# Fitting a minibinder to a PilZ domain protein

Let's begin with a phenylalanine. It sits on a helix near the end of our target, a PilZ domain-containing protein from Idiomarina, and our starting minibinder gathers a cluster of leucines around its ring.

Here is the target: MLTLKLSPNSPTELAAHVVPEFQSFTLLVNSETADITVDDRARLEFQCPDIEGQPLYLEVTVVFCFEVWELKNWLAVTVLPSQQAMIHRLRYLCRHHTSEYGKLFHQLVNDFCHSNQR

And here is the starting binder: SKKENLEEIKKYKNQAKELVEELSKLDSSFDEILDGAEDLVEELEILEKNVEKKDNSDKSLKKLLKLIDVFVSQFQILRDKAKVMDEAKKQQ

This is the structural model for those sequences.
Amino acid sequence: MLTLKLSPNSPTELAAHVVPEFQSFTLLVNSETADITVDDRARLEFQCPDIEGQPLYLEVTVVFCFEVWELKNWLAVTVLPSQQAMIHRLRYLCRHHTSEYGKLFHQLVNDFCHSNQR
Amino acid sequence: SKKENLEEIKKYKNQAKELVEELSKLDSSFDEILDGAEDLVEELEILEKNVEKKDNSDKSLKKLLKLIDVFVSQFQILRDKAKVMDEAKKQQ
Repeated sequence: MLTLKLSPNSPTELAAHVVPEFQSFTLLVNSETADITVDDRARLEFQCPDIEGQPLYLEVTVVFCFEVWELKNWLAVTVLPSQQAMIHRLRYLCRHHTSEYGKLFHQLVNDFCHSNQR
Repeated sequence: SKKENLEEIKKYKNQAKELVEELSKLDSSFDEILDGAEDLVEELEILEKNVEKKDNSDKSLKKLLKLIDVFVSQFQILRDKAKVMDEAKKQQ
């Protein structure tokens, strides 16, 4: 099972990864692994200084895979709904930072545009 | 297909421009949301120009457009919430 890492330095930085959806929690992440397809299961190792202790491990499903360059992928991963306590905790952490939602989209668009050179 | 994709990008760009217009009328406490909507307009303009100049994979671009739809919808929700909060502030 592929392990993805997300280590934001603050709730503000975490919020930039969030793709808002009604009943799910979906995050934009990067991966260097080329062998990823939509519907793949992965394990997300989440670590943030505002949450003390060991990394949290979330089971996720890949819902978007966008290959930019060789070994550079943008993924959108959705936390499995069976993990409601973790989803609630992550939403609570981001609750005052919703204005930051999706700010990493800028980087994704920039990568898309540069993937074709010119 | 390229024509269809450009029409869809233009649709999202117009929706984002409407968000900027509406948010710019609100109290300065909502300027972070306004800045986000302005960034979205800029990103869509960059994407539109890229798609006009280049032959992009239709499959990859359609995936990106689905994600753009989610972000536009997010900002529409934030705009609606900001309007409610702004009106409540004026009545205090």

Every structure and every effect on binding that I describe comes from computation, with no experiment behind it. We compare each candidate with the parent sequence, the best design up to that point, and the changes are always in the binder.

## The target's helix and the loop beside it

As a result of L64R, predicted affinity falls sharply. The binder's L64, on helix 3, rests against that phenylalanine, the target's F112. With arginine there, the model cannot place the binder reliably, plausibly because a charge is costly in such a greasy spot.

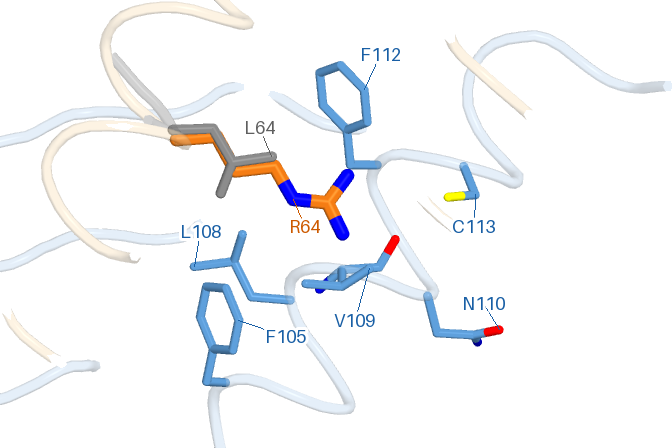
L64R laid onto the parent's pose near target F105, L108, V109 and F112, with the old side chain gray, the new one orange and target residues blue. Throughout, dashed lines are the polar contacts of just the one model drawn; the discussion ignores those that don't recur across predictions.

If we introduce V70F, we see looser predicted binding. This helix 3 valine touches V19 in a target loop. The variant has no dependable docking, so I can only suggest that the ring is too bulky.

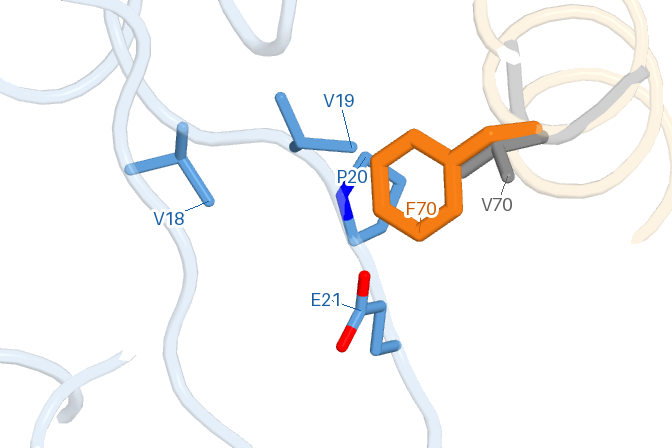
V70F laid onto the parent's pose, beside target V18, V19, P20 and E21.

E43Y, on helix 2, strongly disfavors binding in the model. The glutamate lies against the target's H106 and hydrogen-bonds to it. Tyrosine leaves the placement uncertain, perhaps by crowding the target's helix.

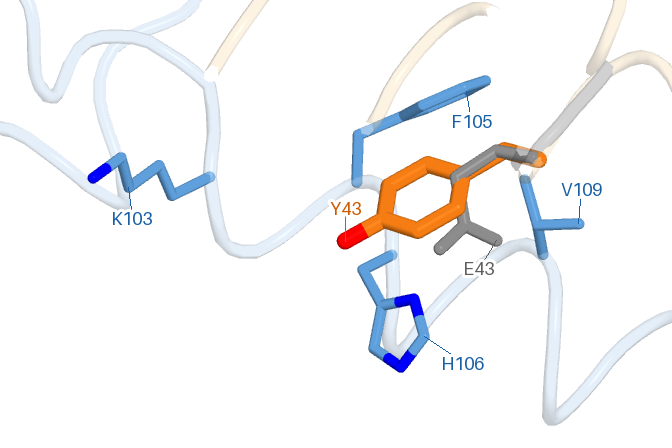
E43Y laid onto the parent's pose, with target K103, F105, H106 and V109.

L47F + K54P + L61N + K66Y appears very detrimental to predicted binding. In the parent, L47 and L61 both meet the target's F112, the loop residue K54 hydrogen-bonds to the backbone of target C113, and K66 has no lasting partner. Proline cannot offer lysine's hydrogen bond, and asparagine is a polar substitute for leucine, but no trustworthy complex emerges and we cannot single out a cause.

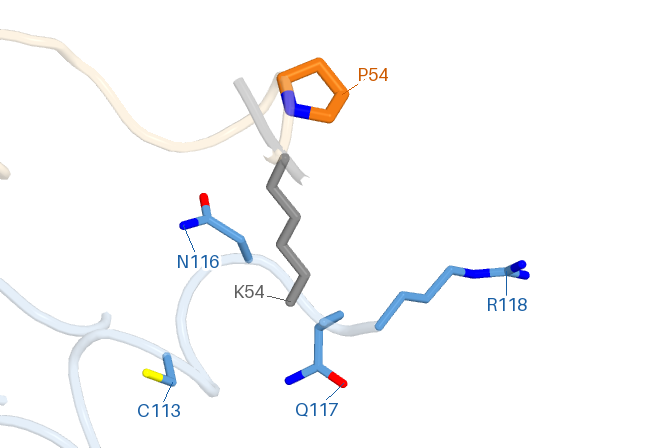
K54P laid onto the parent's pose, near target C113, N116, Q117 and R118.

Here's my read on E43Q + K54L + L64E + Q74Y: probably a large loss in computed affinity. These changes disturb contacts with the target's H106, C113, F112 and P20, respectively, and the binder's position is again unresolved. Another charge beside F112 is a suspect, though it is not tested alone.

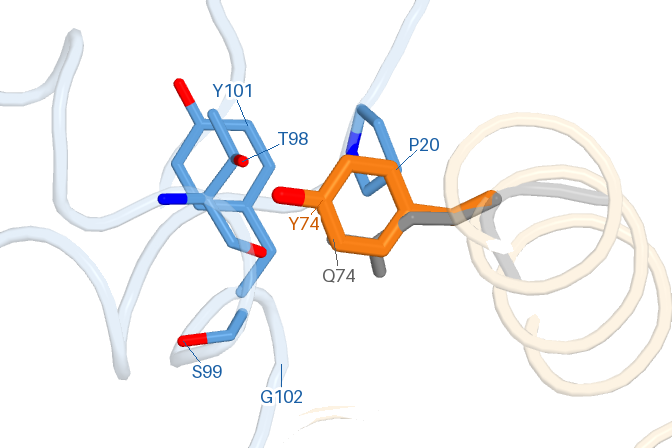
Q74Y laid onto the parent's pose, among target P20, T98, S99, Y101 and G102.

The E43A variant, modelled with the target, is seemingly a stronger binder. Alanine gives up the hydrogen bond to the target's H106, yet still touches that residue and now meets target V109 too. I infer that a small side chain lets the helices sit comfortably together, which would also fit the tyrosine result. E43A is our first change to enter the parent sequence.

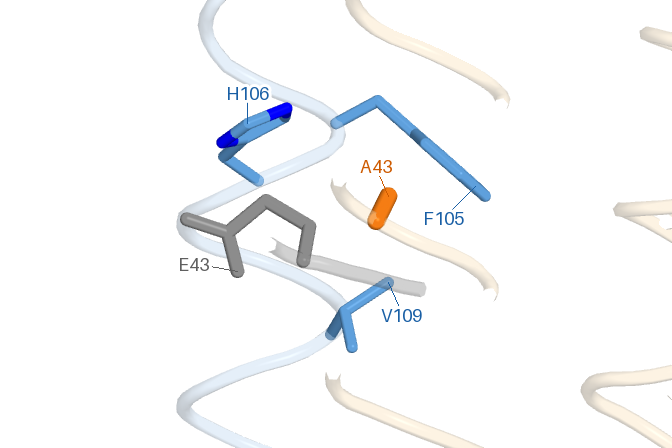
E43A with target F105, H106 and V109.

## Along the binder's third helix

As a result of S60D, predicted affinity drops steeply. The serine, early in helix 3, touches the target's F112. Aspartate brings a charge toward that ring, which may be why the model finds no convincing arrangement.

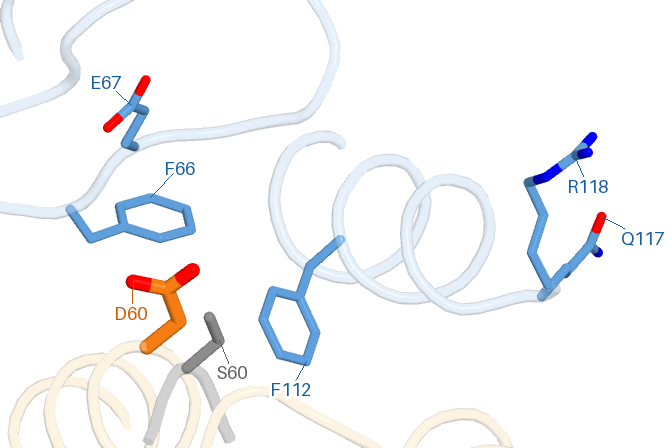
S60D near target F66, E67, F112, Q117 and R118.

If we introduce S60D + Q74H, we see tighter predicted binding. The binder's D60 now lies against target F66 instead of F112. Where Q74 only grazed the target's P20, histidine nestles against P20 and Y101 and hydrogen-bonds to the backbone of T98, although binder L40 loses contact with target F105. Since S60D alone fares badly, the histidine makes the difference here, perhaps by anchoring an arrangement that accommodates aspartate. We carry both forward.

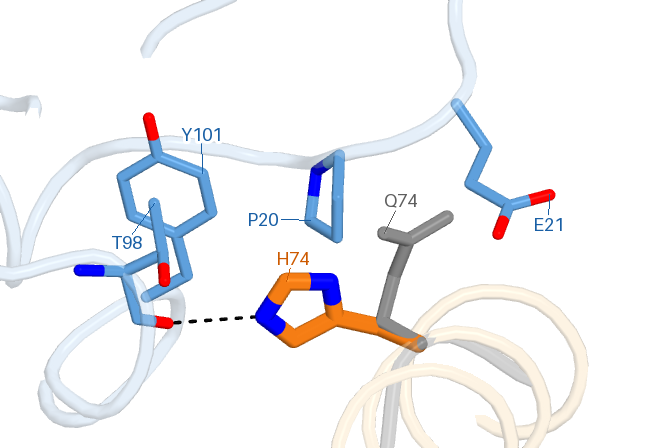
Q74H, with the old binder laid onto the new pose, beside target P20, E21, T98 and Y101.

F71Y, in the middle of helix 3, favors binding in the model. The phenylalanine sits among the target's V19, P20, G102 and F105. Tyrosine keeps them all, reaches Y101 and hydrogen-bonds to the backbone of target V18, so its hydroxyl seems to find a partner without sacrificing the ring's fit. Y71 joins the parent sequence.

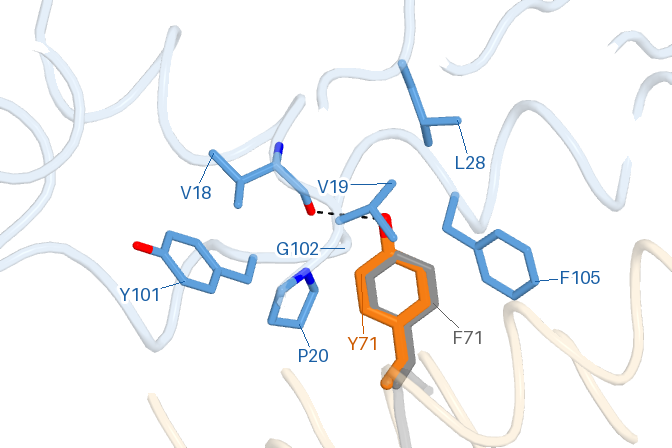
F71Y among target V18, V19, P20, Y101, G102 and F105.

H74V + L78Y appears highly detrimental to predicted binding. Valine abandons the histidine's contacts, including the hydrogen bond to target T98, and touches target F22 instead. Position 78, previously just brushing the target's T98 and S99, now meets P20. The whole binder shifts, possibly because it has lost its histidine anchor, though the larger tyrosine could contribute.

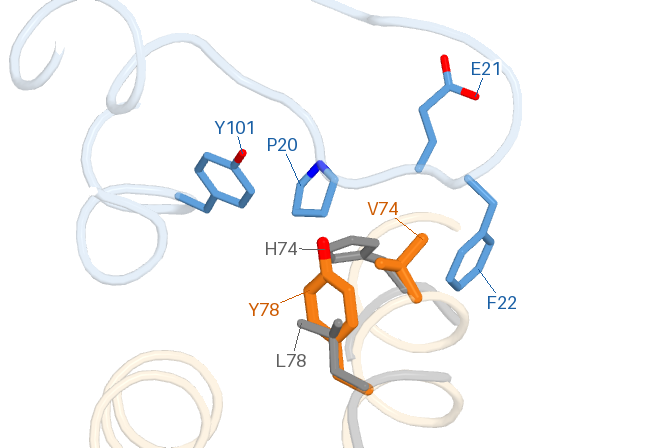
H74V and L78Y, with the old binder laid onto the new pose, near target P20, E21, F22 and Y101.

My read on I33L + Y71F: probably a large loss in computed affinity. Position 33, on helix 2, only skims the target's S99 with either side chain. Going back to phenylalanine at 71 removes the hydrogen bond to target V18 and the contact with Y101. That makes the missing hydroxyl the likelier cause, although I33L is not cleared.

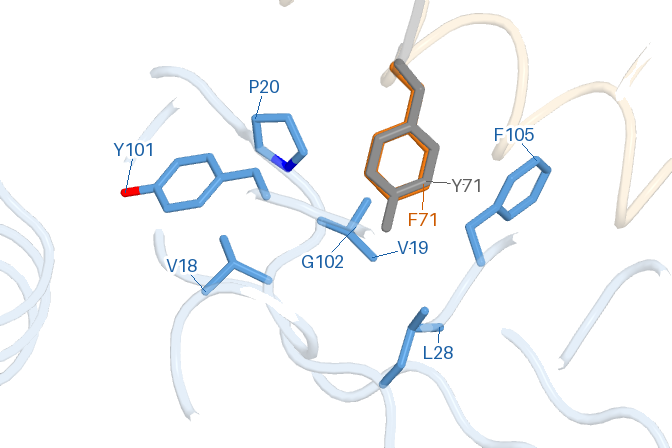
Y71F among target V18, V19, P20, Y101, G102 and F105.

The L61Q + L64F + L67V + L78E variant, modelled with the target, is seemingly a much weaker binder. The parent's L61, L64 and L67 together cover a hydrophobic patch made of target F64, F66, F105, L108 and F112, while L78 is peripheral. Making those central leucines polar, larger and smaller at once may spoil the fit, but there is no reliable structure to check.

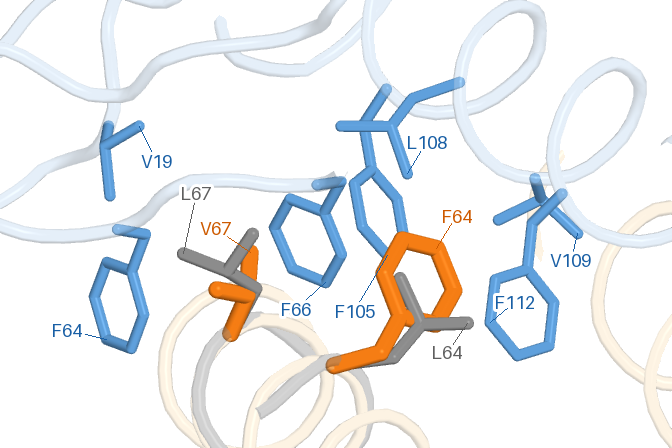
L64F and L67V laid onto the parent's pose, with target F64, F66, F105, L108 and F112.

## The two ends of the interface

As a result of N50Y + K54R + N56F + Y71M, predicted affinity increases. Late in helix 2, Y50 trades asparagine's hydrogen bond to target C113 for one to H114, and lies against both. In the binder's loop, R54 keeps lysine's bond to the C113 backbone and adds one to the backbone of target S115. F56 extends asparagine's contact with the target's F112 to C113 and Q117, and the neighboring S57 gains a backbone hydrogen bond with Q117.

Meanwhile, M71 retains only the target's P20 and G102, so the bond to V18 is dispensable in this combination. A broader hold on the target's tail may compensate, but no single change can claim the gain. All four pass into the parent sequence.

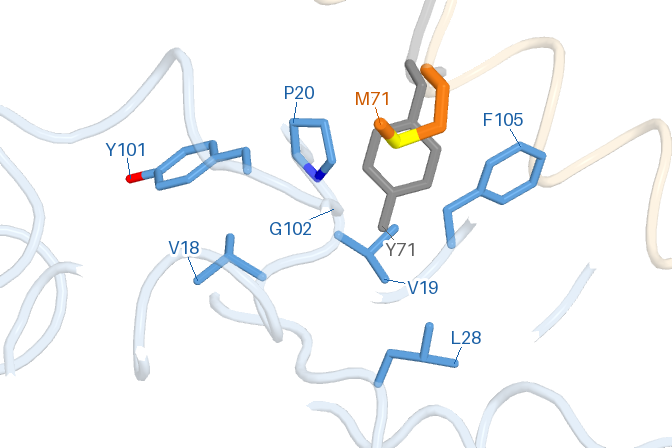
Y71M, with target V18, V19, P20, Y101, G102 and F105 drawn.

If we introduce H74Q, we see much looser predicted binding. Glutamine still touches the target's P20 but loses T98 and Y101, along with the backbone hydrogen bond. This reversal isolates the histidine, whose ring seems to supply both a flat surface and a well-aimed polar group.

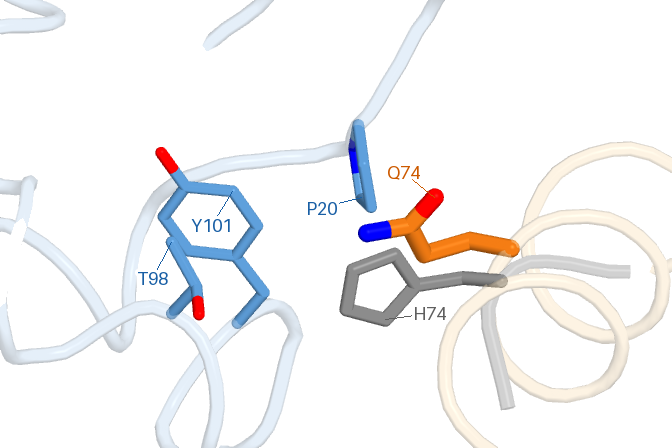
H74Q beside target P20, T98 and Y101.

L78F, farther along helix 3, strongly disfavors binding in the model. Leucine now rests against the target's T98, which phenylalanine hardly reaches. At the far end, R54 loses its bonds to target C113 and S115. The ring may tilt the binder, but the local contacts do not explain so large an effect.

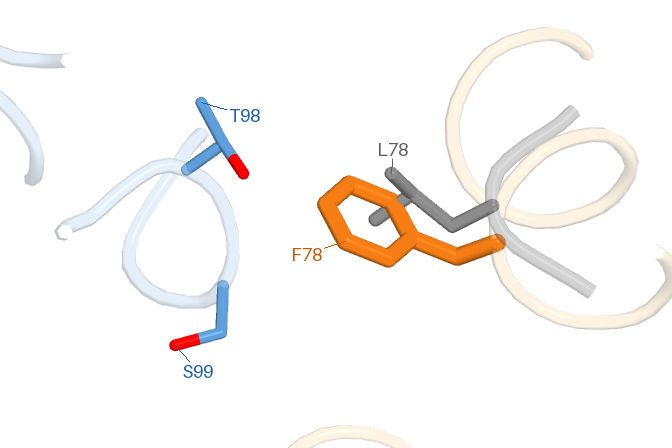
L78F with target T98 and S99.

## The binder's loop and second helix

F56Y appears very detrimental to predicted binding. Phenylalanine lies against the target's F112, C113 and Q117, whereas tyrosine keeps no consistent contact, and binder Y50 loses its hydrogen bond to target H114. Apparently this niche has no place for a hydroxyl.

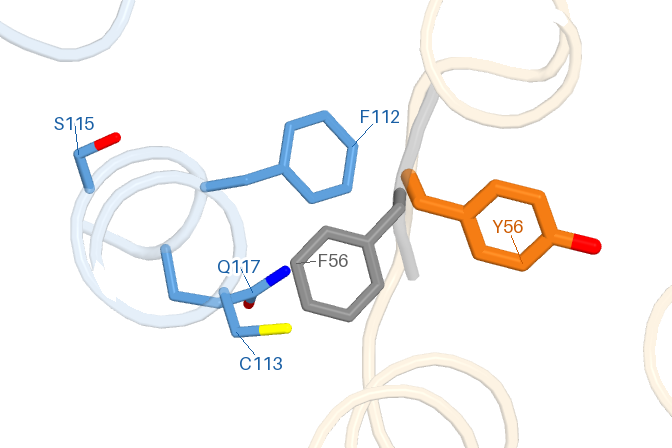
F56Y near target F112, C113, S115 and Q117.

Here's my read on F56W: probably a steep fall in computed affinity. Tryptophan keeps the target's F112 and C113 but loses Q117, and the hydrogen bonds from binder R54 and S57 to the target's tail disappear. The larger ring may push the loop out of position.

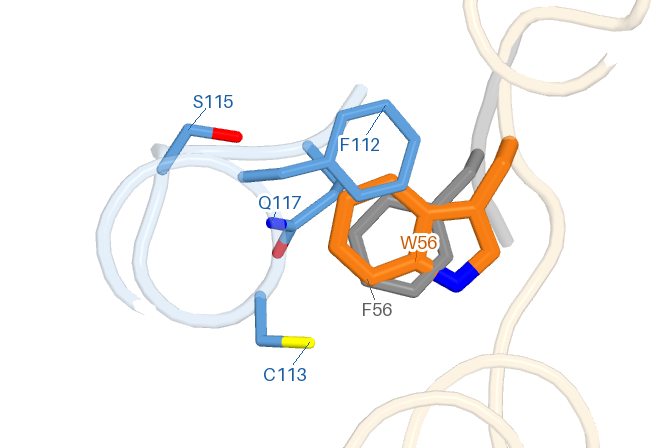
F56W near target F112, C113, S115 and Q117.

The F56L variant, modelled with the target, is seemingly a far weaker binder. Leucine reaches only target F112, and binder Y50 lets go of target H114. Being hydrophobic is evidently not enough, and I infer that phenylalanine's size and flat shape both matter.

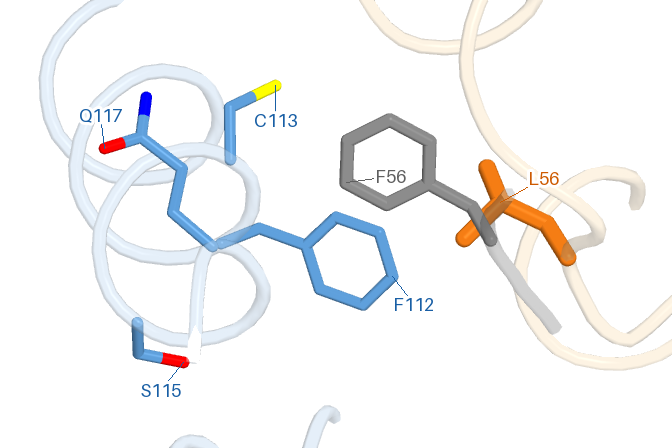
F56L near target F112, C113, S115 and Q117.

As a result of L40F, predicted affinity decreases sharply. Either side chain at this helix 2 position only brushes the target's F105 and H106. Elsewhere, the binder's K59 and D60 lose contacts with the target loop carrying F66 and E67. The extra bulk may disturb how the binder's helices sit, though the local contacts leave this unexplained.

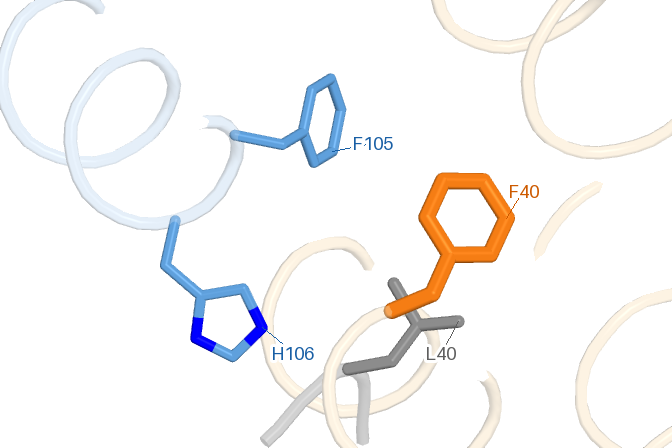
L40F beside target F105 and H106.

## What this target wants

The best design is the candidate that introduced N50Y + K54R + N56F + Y71M, and it is predicted to bind far better than the start, with a confidently modelled interface. Relative to the starting binder, it carries E43A + N50Y + K54R + N56F + S60D + F71M + Q74H.

Here is its sequence: SKKENLEEIKKYKNQAKELVEELSKLDSSFDEILDGAEDLVEALEILEKYVEKRDFSDKDLKKLLKLIDVMVSHFQILRDKAKVMDEAKKQQ

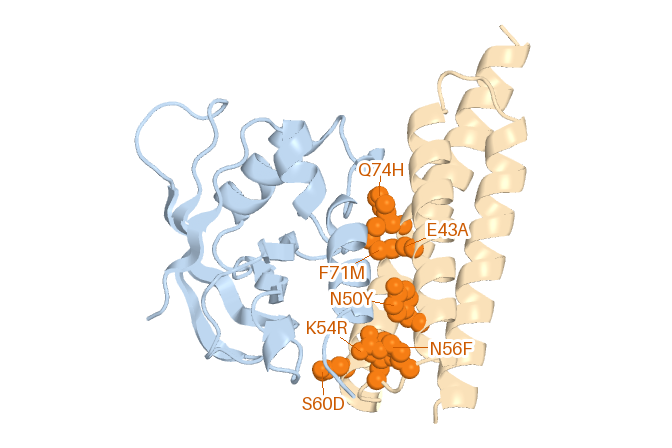
The whole final complex, with the target pale blue, the binder pale orange and side chains that differ from the start as orange spheres.

The predictions favor a hydrophobic center, with the binder's L47, L61, L64, L67 and I68 covering the surface around target F105 and F112. At one end, they favor histidine at binder position 74, lying against the target's P20 and Y101 and hydrogen-bonding to the T98 backbone. At the other, they favor phenylalanine at 56 against target F112, C113 and Q117.

Binder Y50 and R54 add hydrogen bonds to the target's tail, though their support comes only from a combination, as does that for M71. With the earlier loop, tyrosine outperforms phenylalanine at 71. The binder's K59, D60 and K63 engage the target's loop around E67, with the lysines forming salt bridges, but D60 succeeds only alongside H74.

Finally, the predictions favor a small side chain at binder position 43. They argue against charge at 64, against the aromatic replacements tried at 40, 43, 70 and 78, and against even close relatives of phenylalanine at 56.